The target is methylated-DNA--[protein]-cysteine S-methyltransferase.

Target sequence: MLELKGTSFQKKVWDAIMNIPKGQVRTYKEIAVSIGHPNAYRAVASACKHNPYPIDIPCHRVVPIAGGLGNYLGVMNCERKKRLLEAEGVDVTLFKCLD

Starting antibody Fv, each chain numbered sequentially: VH: QVQLQESGPGLVKPSETLSLTCTVSGGSVSSGSYDWGWIRQPPGKGLEWIGSIFEFEFPYYNPSLKSRVTISVDTSKNQFSLKMNSMTAADTAVYYCARVDDIYDYSTGYYLGDYFDYWGQGTLVTVSS VL: QSALTQPPSVSGAPGQRVAISCTGSSALIGEENAVHWYQQLPRTAPKLLIYGNSKRPSGVPDRFSGSQSGTSASLVITGLQPEDEADYFCQSSLIPESLLVFGTGTKVTVL

The predicted pose of the binder on its target:
Amino acid sequence: MLELKGTSFQKKVWDAIMNIPKGQVRTYKEIAVSIGHPNAYRAVASACKHNPYPIDIPCHRVVPIAGGLGNYLGVMNCERKKRLLEAEGVDVTLFKCLD
Amino acid sequence: QVQLQESGPGLVKPSETLSLTCTVSGGSVSSGSYDWGWIRQPPGKGLEWIGSIFEFEFPYYNPSLKSRVTISVDTSKNQFSLKMNSMTAADTAVYYCARVDDIYDYSTGYYLGDYFDYWGQGTLVTVSS
Amino acid sequence: QSALTQPPSVSGAPGQRVAISCTGSSALIGEENAVHWYQQLPRTAPKLLIYGNSKRPSGVPDRFSGSQSGTSASLVITGLQPEDEADYFCQSSLIPESLLVFGTGTKVTVL
Repeated sequence: MLELKGTSFQKKVWDAIMNIPKGQVRTYKEIAVSIGHPNAYRAVASACKHNPYPIDIPCHRVVPIAGGLGNYLGVMNCERKKRLLEAEGVDVTLFKCLD
Repeated sequence: QVQLQESGPGLVKPSETLSLTCTVSGGSVSSGSYDWGWIRQPPGKGLEWIGSIFEFEFPYYNPSLKSRVTISVDTSKNQFSLKMNSMTAADTAVYYCARVDDIYDYSTGYYLGDYFDYWGQGTLVTVSS
Repeated sequence: QSALTQPPSVSGAPGQRVAISCTGSSALIGEENAVHWYQQLPRTAPKLLIYGNSKRPSGVPDRFSGSQSGTSASLVITGLQPEDEADYFCQSSLIPESLLVFGTGTKVTVL
């Protein structure tokens, strides 16, 4: 069990992300809805930016919306995120870099 | 040093759409590190946040204005824009663009919200027939 | 009601200390959100003065200081100078929705 420093909201986000199965993705909005805060997708994005344990909390499985890859750990790194998802079996041809 | 400059018409007729553009220099709207926001101030009154946009395509808005507002980014011109439909006299204000940064407390791990670190000069928009 | 309330005006003589309060609900001012402050000189754009409750950006004199306790924040100006005559606004975020809220504003008059 990871020892997480963050607000109760941040911890809910990270917990939801840890439950995304390998080979699947979720949008910021899907995460926000799943934790009971459907309009808080900007704060979900902030929690991904400040992810304390990359890989263990698999934020590369979180995409902004509608087939976009977006940021990885708060920076534009579409290609690294794409490679992580490909290694997990995601069909990245269904996604675009949002640059 | 990041600089922001608003441009657009100073006069809008009632019921029409306001369209403003903010040009960013000394930085990039396509940076993943910042949001980009619009704030307005009716003459002699206080400040009202209109909305902001992050990661180029994800706006979030003041609920009181959400139905009338669209914020977008044009990365090729290093600009972001505000459109506001159905303008009325109550919308007469100085409109500011600003860069939005977050504050993170490493000792608690808390994300503590957002603030506006650089502002444009502002542009007066008058709604009049 | 999600509002940040400030006194409409405060005044002081040159060299004196003035304080401006900013009060709100626990959803707007508390342990999980910070208060920021802006100075708006007459007929100019606002300028960031204090962020993260108490941090000063480069170029802001140390006679400006901020603090937060409970559901209240304070901006203190020591050694008041004529150029400090301006409007001052606090601002915070409603977390988690990320709604940005400005205070009602305080006019500082230098006597």

All structures and binding effects here are computed rather than measured, and may be mistaken.

## VH Asp102Gln and Ser107Tyr

In CDR-H3, VH Asp102 forms a salt bridge with target Lys49 and a hydrogen bond with His50, while VH Ser107 grazes target Lys5. What do Asp102Gln and Ser107Tyr do together?

They are predicted to destabilize the complex greatly, and no reliable pose emerges. Losing the charge that pairs with Lys49 is a plausible cause, though the bulky tyrosine may contribute. The starting design remains the baseline.

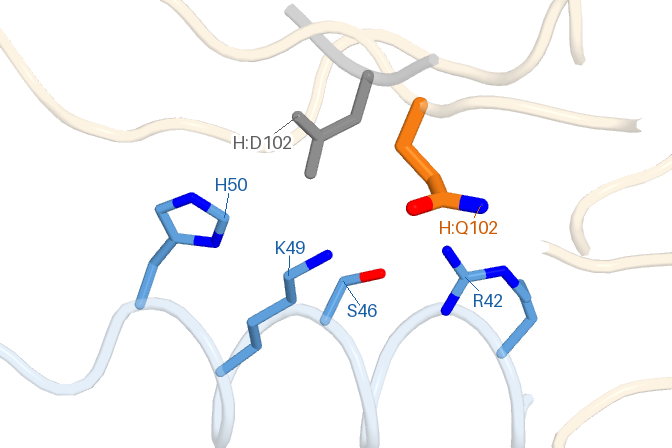
VH Asp102Gln, with the old side chain gray, the new one orange, and target Arg42, Ser46, Lys49 and His50 blue. Dashes in these pictures mark polar contacts in a single prediction; the description keeps to bonds found in a majority of the models.

## VH Tyr110Lys

VH Tyr110 in CDR-H3 lies against the target's loop residues Gly6 and Thr7. How does Tyr110Lys fare?

Predicted binding is reduced, and the baseline stays. The mutant cannot be placed with confidence, so contacts do not explain the loss or show whether lysine itself is a poor fit.

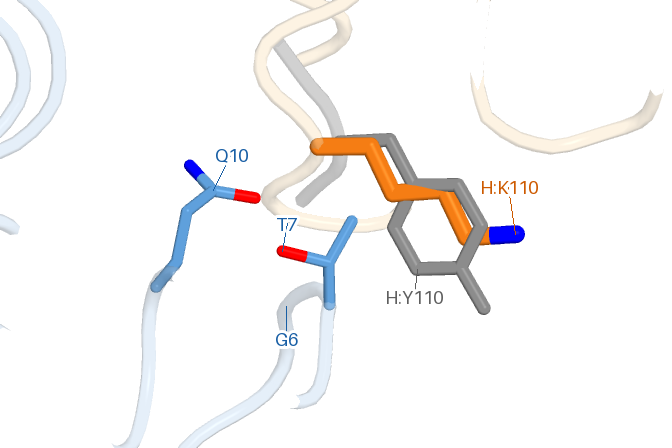
VH Tyr110Lys beside target Gly6, Thr7 and Gln10.

## VH Phe54Glu and Pro59Ile

In CDR-H2, VH Phe54 nestles among target Tyr28, Tyr41, Arg42 and Ala45, and the VH Pro59 backbone hydrogen-bonds to Tyr41. What follows from Phe54Glu with Pro59Ile?

The mutant is predicted to bind far more weakly and is dropped. Its pose is uncertain, but burying a carboxylate among aromatic rings is probably costly. The isoleucine's share is unknown.

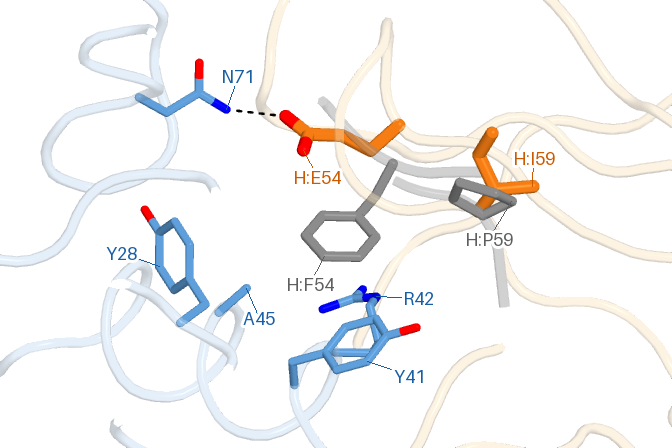
VH Phe54Glu and Pro59Ile with target Tyr28, Tyr41, Arg42, Ala45 and Asn71.

## VH Asp35Glu

VH Asp35 in CDR-H1 makes a salt bridge with target Arg42. What happens when Asp35Glu lengthens the side chain by one methylene?

The substitution is predicted to weaken binding, so aspartate stays. There is no dependable pose to inspect, but since the charge is preserved, the pairing with Arg42 seems to depend on reach and geometry too.

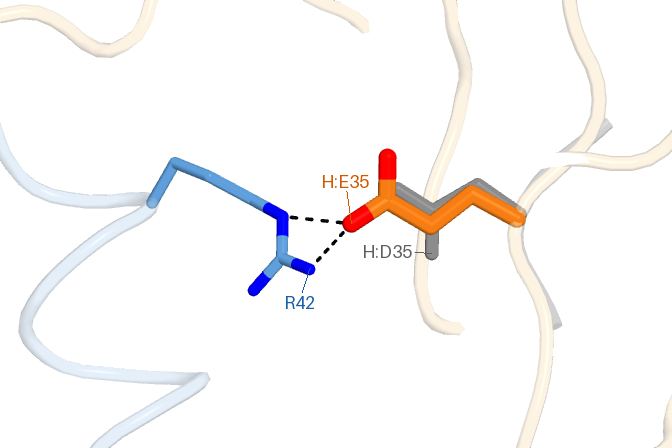
VH Asp35Glu next to target Arg42.

## VH Asp35Ser, Glu55Arg and Asp102Tyr with VL Ser98Asp

VH Asp35 pairs with target Arg42, VH Glu55 in CDR-H2 hydrogen-bonds to target Tyr28 and Asn71, and VH Asp102 engages target Lys49 and His50. VL Ser98 in CDR-L3 rests on Arg42. What if VH Asp35Ser, Glu55Arg and Asp102Tyr are combined with VL Ser98Asp?

Predicted binding is sharply reduced, and none is kept. The pose is unresolved. Removing the acidic partners of Arg42 and Lys49 probably hurts, although no substitution can be singled out.

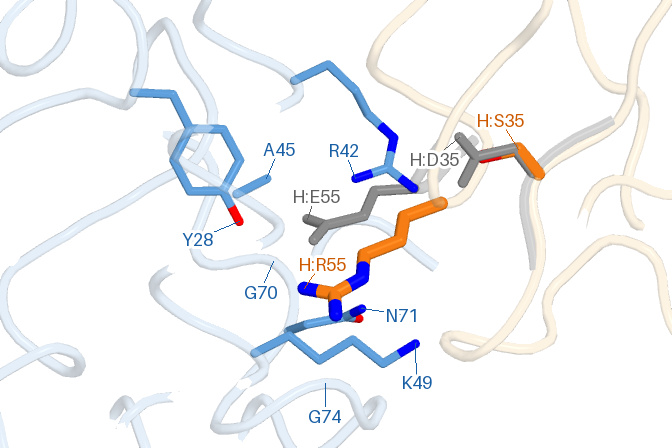
VH Glu55Arg and Asp35Ser laid onto the baseline pose, near target Tyr28, Arg42, Lys49 and Asn71.

## VH Phe54Tyr and Tyr110Phe

VH Phe54 sits among target Tyr28, Tyr41, Arg42 and Ala45, and VH Tyr110 covers target Gly6 and Thr7. What comes of adding a hydroxyl with Phe54Tyr and removing one with Tyr110Phe?

The pair is predicted to destabilize the complex and is set aside. No clear pose results. The new hydroxyl may crowd a snug site, or the missing one may matter.

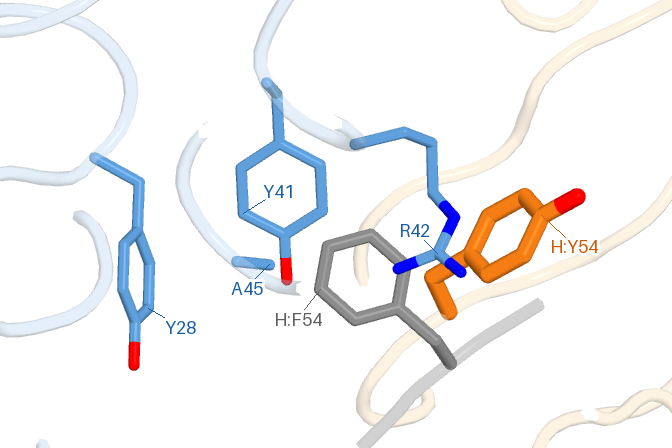
VH Phe54Tyr among target Tyr28, Tyr41, Arg42 and Ala45.

## VH Phe58Gln

VH Phe58 in CDR-H2 leans on the target's nonpolar loop residues Pro64, Ile65 and Leu98. What is the effect of Phe58Gln?

The mutant is predicted to bind much more tightly and becomes the baseline. Gln58 retains only the Pro64 contact, while VL Glu97 now meets target Asn39. The local contacts do not readily explain so large a gain. Perhaps a slimmer, polar side chain suits a partly exposed site or lets the antibody settle differently.

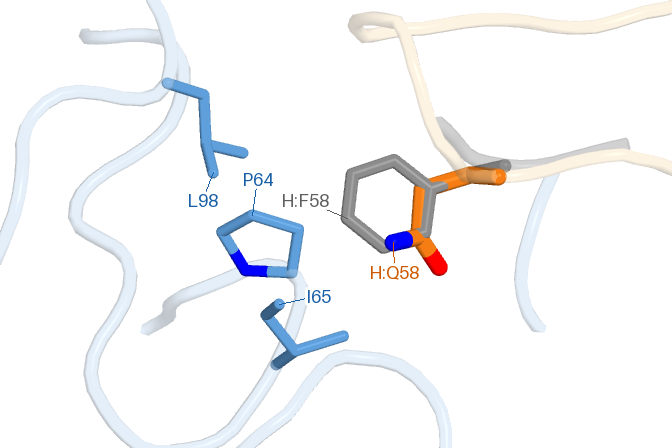
VH Phe58Gln with target Pro64, Ile65 and Leu98.

## VH Phe54Ile and Tyr104Ser

VH Phe54 occupies the site around target Tyr28 and Tyr41, and VH Tyr104 in CDR-H3 lies on target His50. How does the complex respond to Phe54Ile and Tyr104Ser?

They are predicted to weaken binding severely, and the baseline holds. No trustworthy pose is found. Branched isoleucine may be a poor substitute for a flat ring, and serine is probably too small to cover His50.

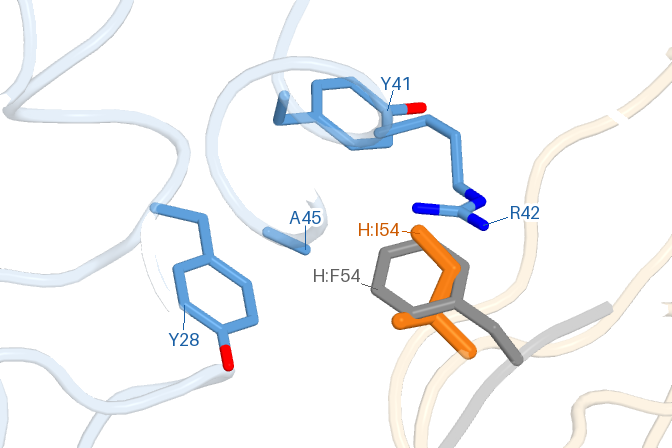
VH Phe54Ile facing target Tyr28, Tyr41, Arg42 and Ala45.

## VH Phe56Ile, Tyr104Phe and Tyr111Phe with VL Pro96Gly

VH Phe56 in CDR-H2 touches target Met76 and Leu98. In CDR-H3, VH Tyr104 meets target His50, and VH Tyr111 meets target Ser46 and, through its backbone, Gln10. VL Pro96 in CDR-L3 fits against target Phe9, His37 and Ala40. What do VH Phe56Ile, Tyr104Phe and Tyr111Phe do alongside VL Pro96Gly?

Predicted binding is greatly reduced, so all are discarded. Both new phenylalanines keep the old contacts, but Ile56 loses Met76, and Gly96 trades its packing for a backbone hydrogen bond to His37. VL Glu97 and Ser98 also lose contact. Lost packing and a looser CDR-L3 probably outweigh the new contacts of VH Glu57 with target Leu98 and VH Asp114 with target Arg42.

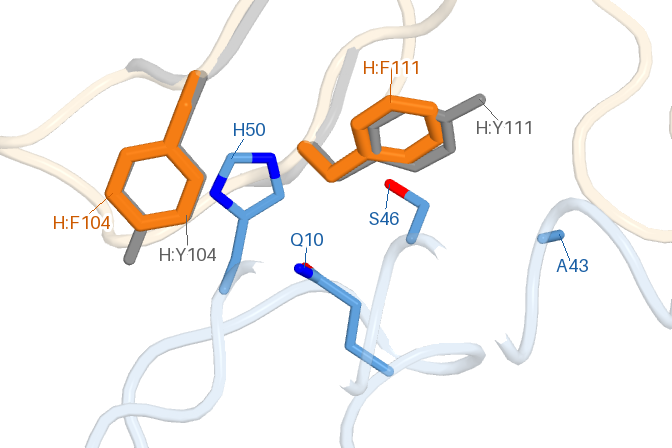
VH Tyr111Phe and Tyr104Phe with target Gln10, Ala43, Ser46 and His50.

## VH Phe54Met and Tyr60Arg

VH Phe54 and Tyr60, both in CDR-H2, press against target Tyr41 and Arg42. Where do Phe54Met and Tyr60Arg lead?

The mutant is predicted to bind far more weakly and is not retained. Its placement is doubtful. Both rings are gone, and the new arginine could be repelled by Arg42, so either change may be responsible.

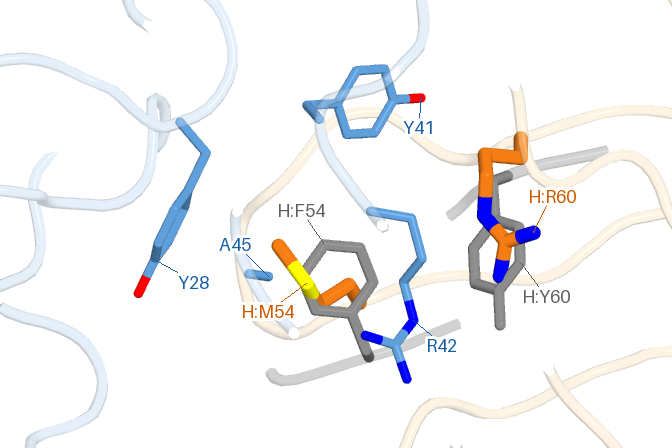
VH Phe54Met and Tyr60Arg near target Tyr28, Tyr41, Arg42 and Ala45.

## VH Ser33Glu, Pro59Thr, Tyr110Lys and Tyr115Ser

The backbones of VH Ser33 in CDR-H1 and VH Pro59 hydrogen-bond to target Lys49 and Tyr41, respectively. VH Tyr110 covers target Gly6 and Thr7, while VH Tyr115 in CDR-H3 has no lasting target contact. What results from Ser33Glu, Pro59Thr, Tyr110Lys and Tyr115Ser?

Together they are predicted to strengthen binding, and all enter the baseline. The backbone bonds persist, Glu33 reaches target Val75, and Lys110 lies where tyrosine did. New hydrogen bonds join VH Ser31 to target Met76, VH Glu55 to the target Asn71 backbone, and VL Glu32 to target Ser8, though VL Glu97 leaves Asn39. These bonds may account for the gain. Tyr110Lys is unfavorable alone in the starting design, so its cost either depends on context or is offset here.

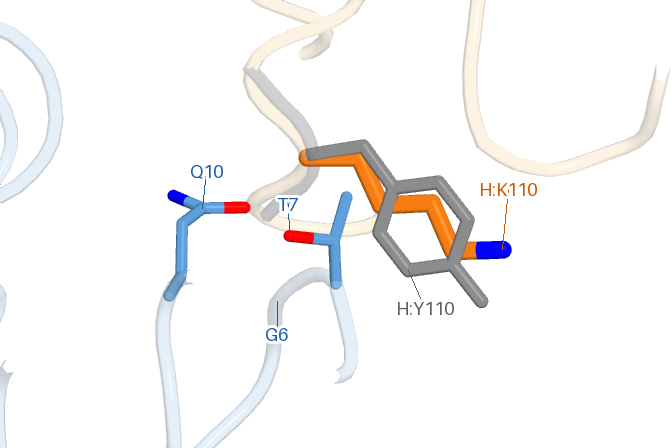
VH Tyr110Lys alongside target Gly6, Thr7 and Gln10.

## VH Glu33Phe

VH Glu33 touches target Val75 and bonds through its backbone to target Lys49. What does Glu33Phe change?

It is predicted to destabilize the complex markedly, so glutamate stays. Phe33 keeps the backbone bond but rests on Lys49 instead of Val75. VH Ser31 loses its bond to target Met76, and VH Phe54 parts from target Tyr41, suggesting that the ring displaces neighboring parts of the interface.

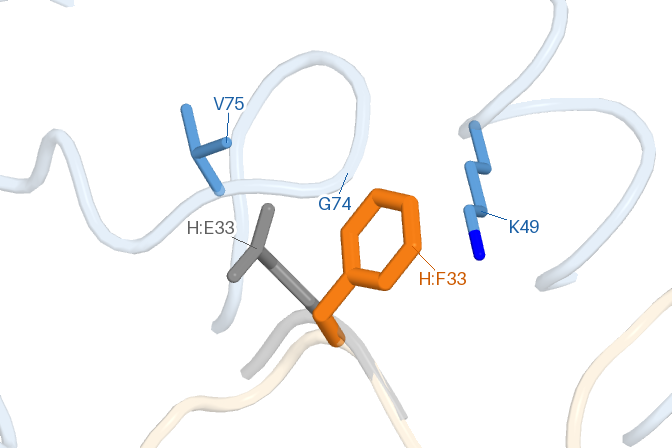
VH Glu33Phe with target Lys49, Gly74 and Val75.

## VH Tyr111Trp

VH Tyr111 lies on target Ser46, its backbone bonded to target Gln10. How does Tyr111Trp compare?

Predicted binding is much reduced, and tyrosine is retained. Tryptophan keeps those contacts, touches target Ala43 and hydrogen-bonds to Ser46, so the contacts do not explain the loss. The larger ring may strain the fit against the helix.

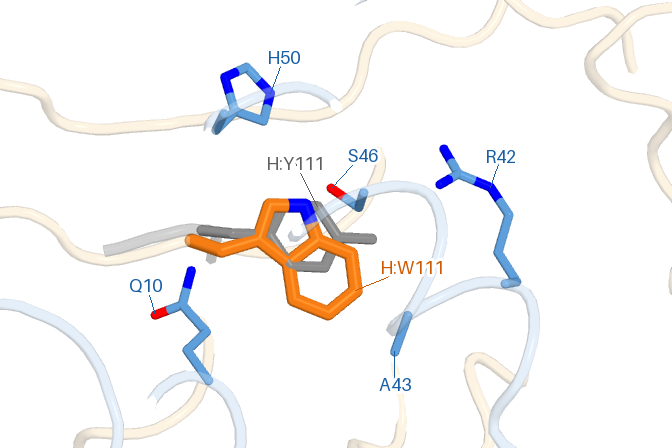
VH Tyr111Trp amid target Gln10, Arg42, Ala43, Ser46 and His50.

## VH Thr108Ser with VL Ser98Gln

VH Thr108 in CDR-H3 only brushes target Lys5 and Gly6, and VL Ser98 rests on target Arg42. What happens with VH Thr108Ser and VL Ser98Gln?

The pair is predicted to stabilize the complex and joins the baseline. Ser108 makes a backbone-to-backbone hydrogen bond with Gly6, and Gln98 lies against target Ala43. VH Tyr111 gains a hydrogen bond to target Ser46, and VL Glu97 returns to target Asn39. Shedding a methyl may let CDR-H3 approach more closely, while glutamine's reach may also help.

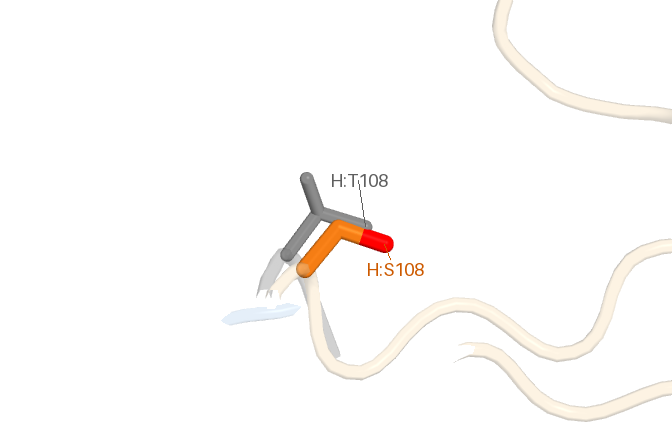
VH Thr108Ser, with no target residue near enough to be drawn.

## VH Gln58Phe and Thr59Pro

VH Gln58 touches target Pro64, and the VH Thr59 backbone bonds to target Tyr41. What if Gln58Phe and Thr59Pro restore the starting residues?

The mutant is predicted to bind much more weakly, leaving the baseline in place. Phe58 regains target Ile65 and Leu98, and VL Gln98 meets target Arg42. However, VH Tyr60 leaves Tyr41, VH Tyr111 loses its bond to target Ser46, and VL Glu97 leaves target Asn39. In keeping with the Phe58Gln result, extra packing here may compromise the fit elsewhere, though proline could contribute.

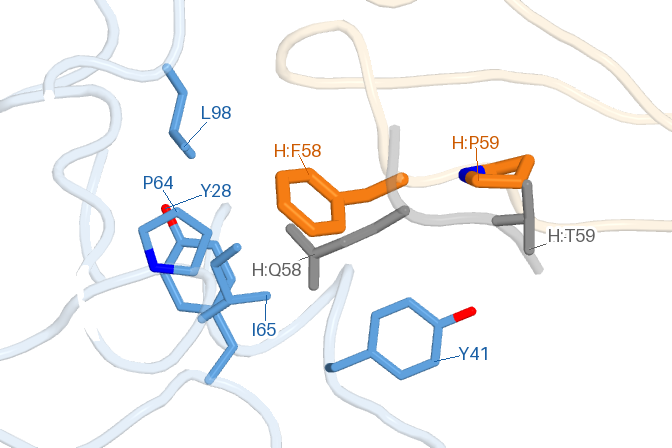
VH Gln58Phe and Thr59Pro with target Tyr28, Tyr41, Pro64, Ile65 and Leu98.

## VH Glu55Asn, Tyr104Arg, Gly109His and Asp114Ser

VH Glu55 hydrogen-bonds to target Tyr28 and Asn71. In CDR-H3, VH Tyr104 covers target His50, the VH Gly109 backbone bonds to target Gln10, and VH Asp114 skims target Arg42. What do Glu55Asn, Tyr104Arg, Gly109His and Asp114Ser bring?

They are predicted to weaken binding greatly and are not adopted. The antibody takes a different pose: Asn55 meets target Phe9, Arg104 pairs with target Asp15 but nears the like-charged Lys11, His109 contacts target Asp15, Met18 and Asn19, and Ser114 has no steady partner. The shift suggests that the original anchoring is disrupted and the new contacts replace it poorly.

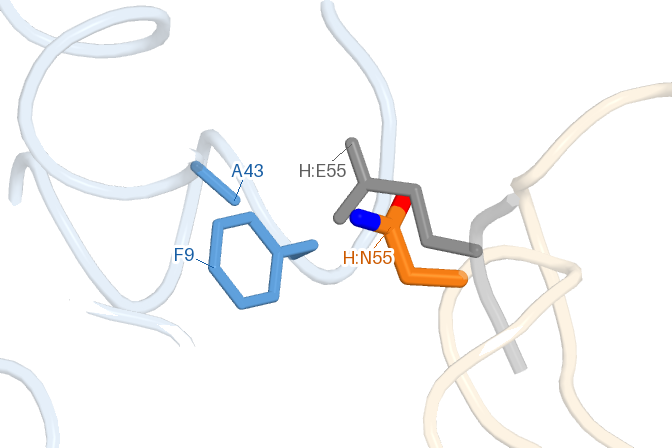
VH Glu55Asn, with the old binder laid onto the new pose, near target Phe9 and Ala43.

## What do the predictions favor?

The best design overall carries VH Ser33Glu, Phe58Gln, Pro59Thr, Thr108Ser, Tyr110Lys and Tyr115Ser with VL Ser98Gln, and is predicted to bind far more tightly than the start.

Final design: VH: QVQLQESGPGLVKPSETLSLTCTVSGGSVSSGEYDWGWIRQPPGKGLEWIGSIFEFEQTYYNPSLKSRVTISVDTSKNQFSLKMNSMTAADTAVYYCARVDDIYDYSSGKYLGDSFDYWGQGTLVTVSS VL: QSALTQPPSVSGAPGQRVAISCTGSSALIGEENAVHWYQQLPRTAPKLLIYGNSKRPSGVPDRFSGSQSGTSASLVITGLQPEDEADYFCQSSLIPEQLLVFGTGTKVTVL

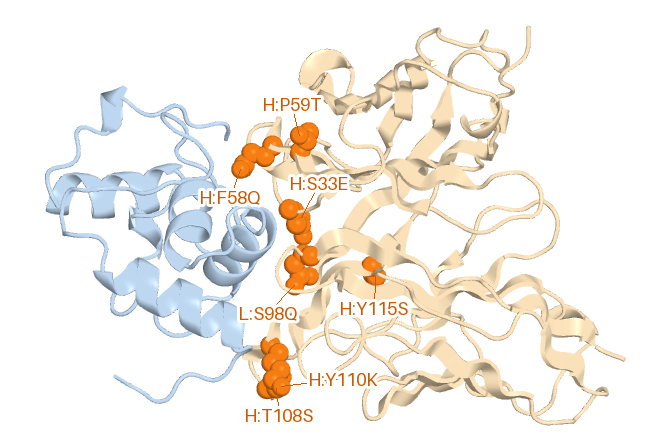
The whole final complex, with the target pale blue, the binder pale orange and side chains that differ from the start as orange spheres.

The predictions favor aspartates at VH 35 and 102, facing target Arg42 and Lys49, and glutamate at VH 55 for target Tyr28 and Asn71. Packing comes from VH Phe54, Phe56, Tyr60, Tyr104 and Tyr111 and from VL Pro96. Every mutant replacing Phe54 loses predicted binding, though each also carries another substitution.

At VH 58, glutamine is preferred to phenylalanine, the only gain traced to a single substitution. Small residues at VH 108 and 109 appear to suit backbone bonds to target Gly6 and Gln10, and VH 110 can hold tyrosine or lysine, depending on context.

The predictions argue against lengthening VH Asp35, stripping the acidic anchors, or placing phenylalanine at VH 33 or 58 or tryptophan at VH 111, even where the larger side chain adds contacts.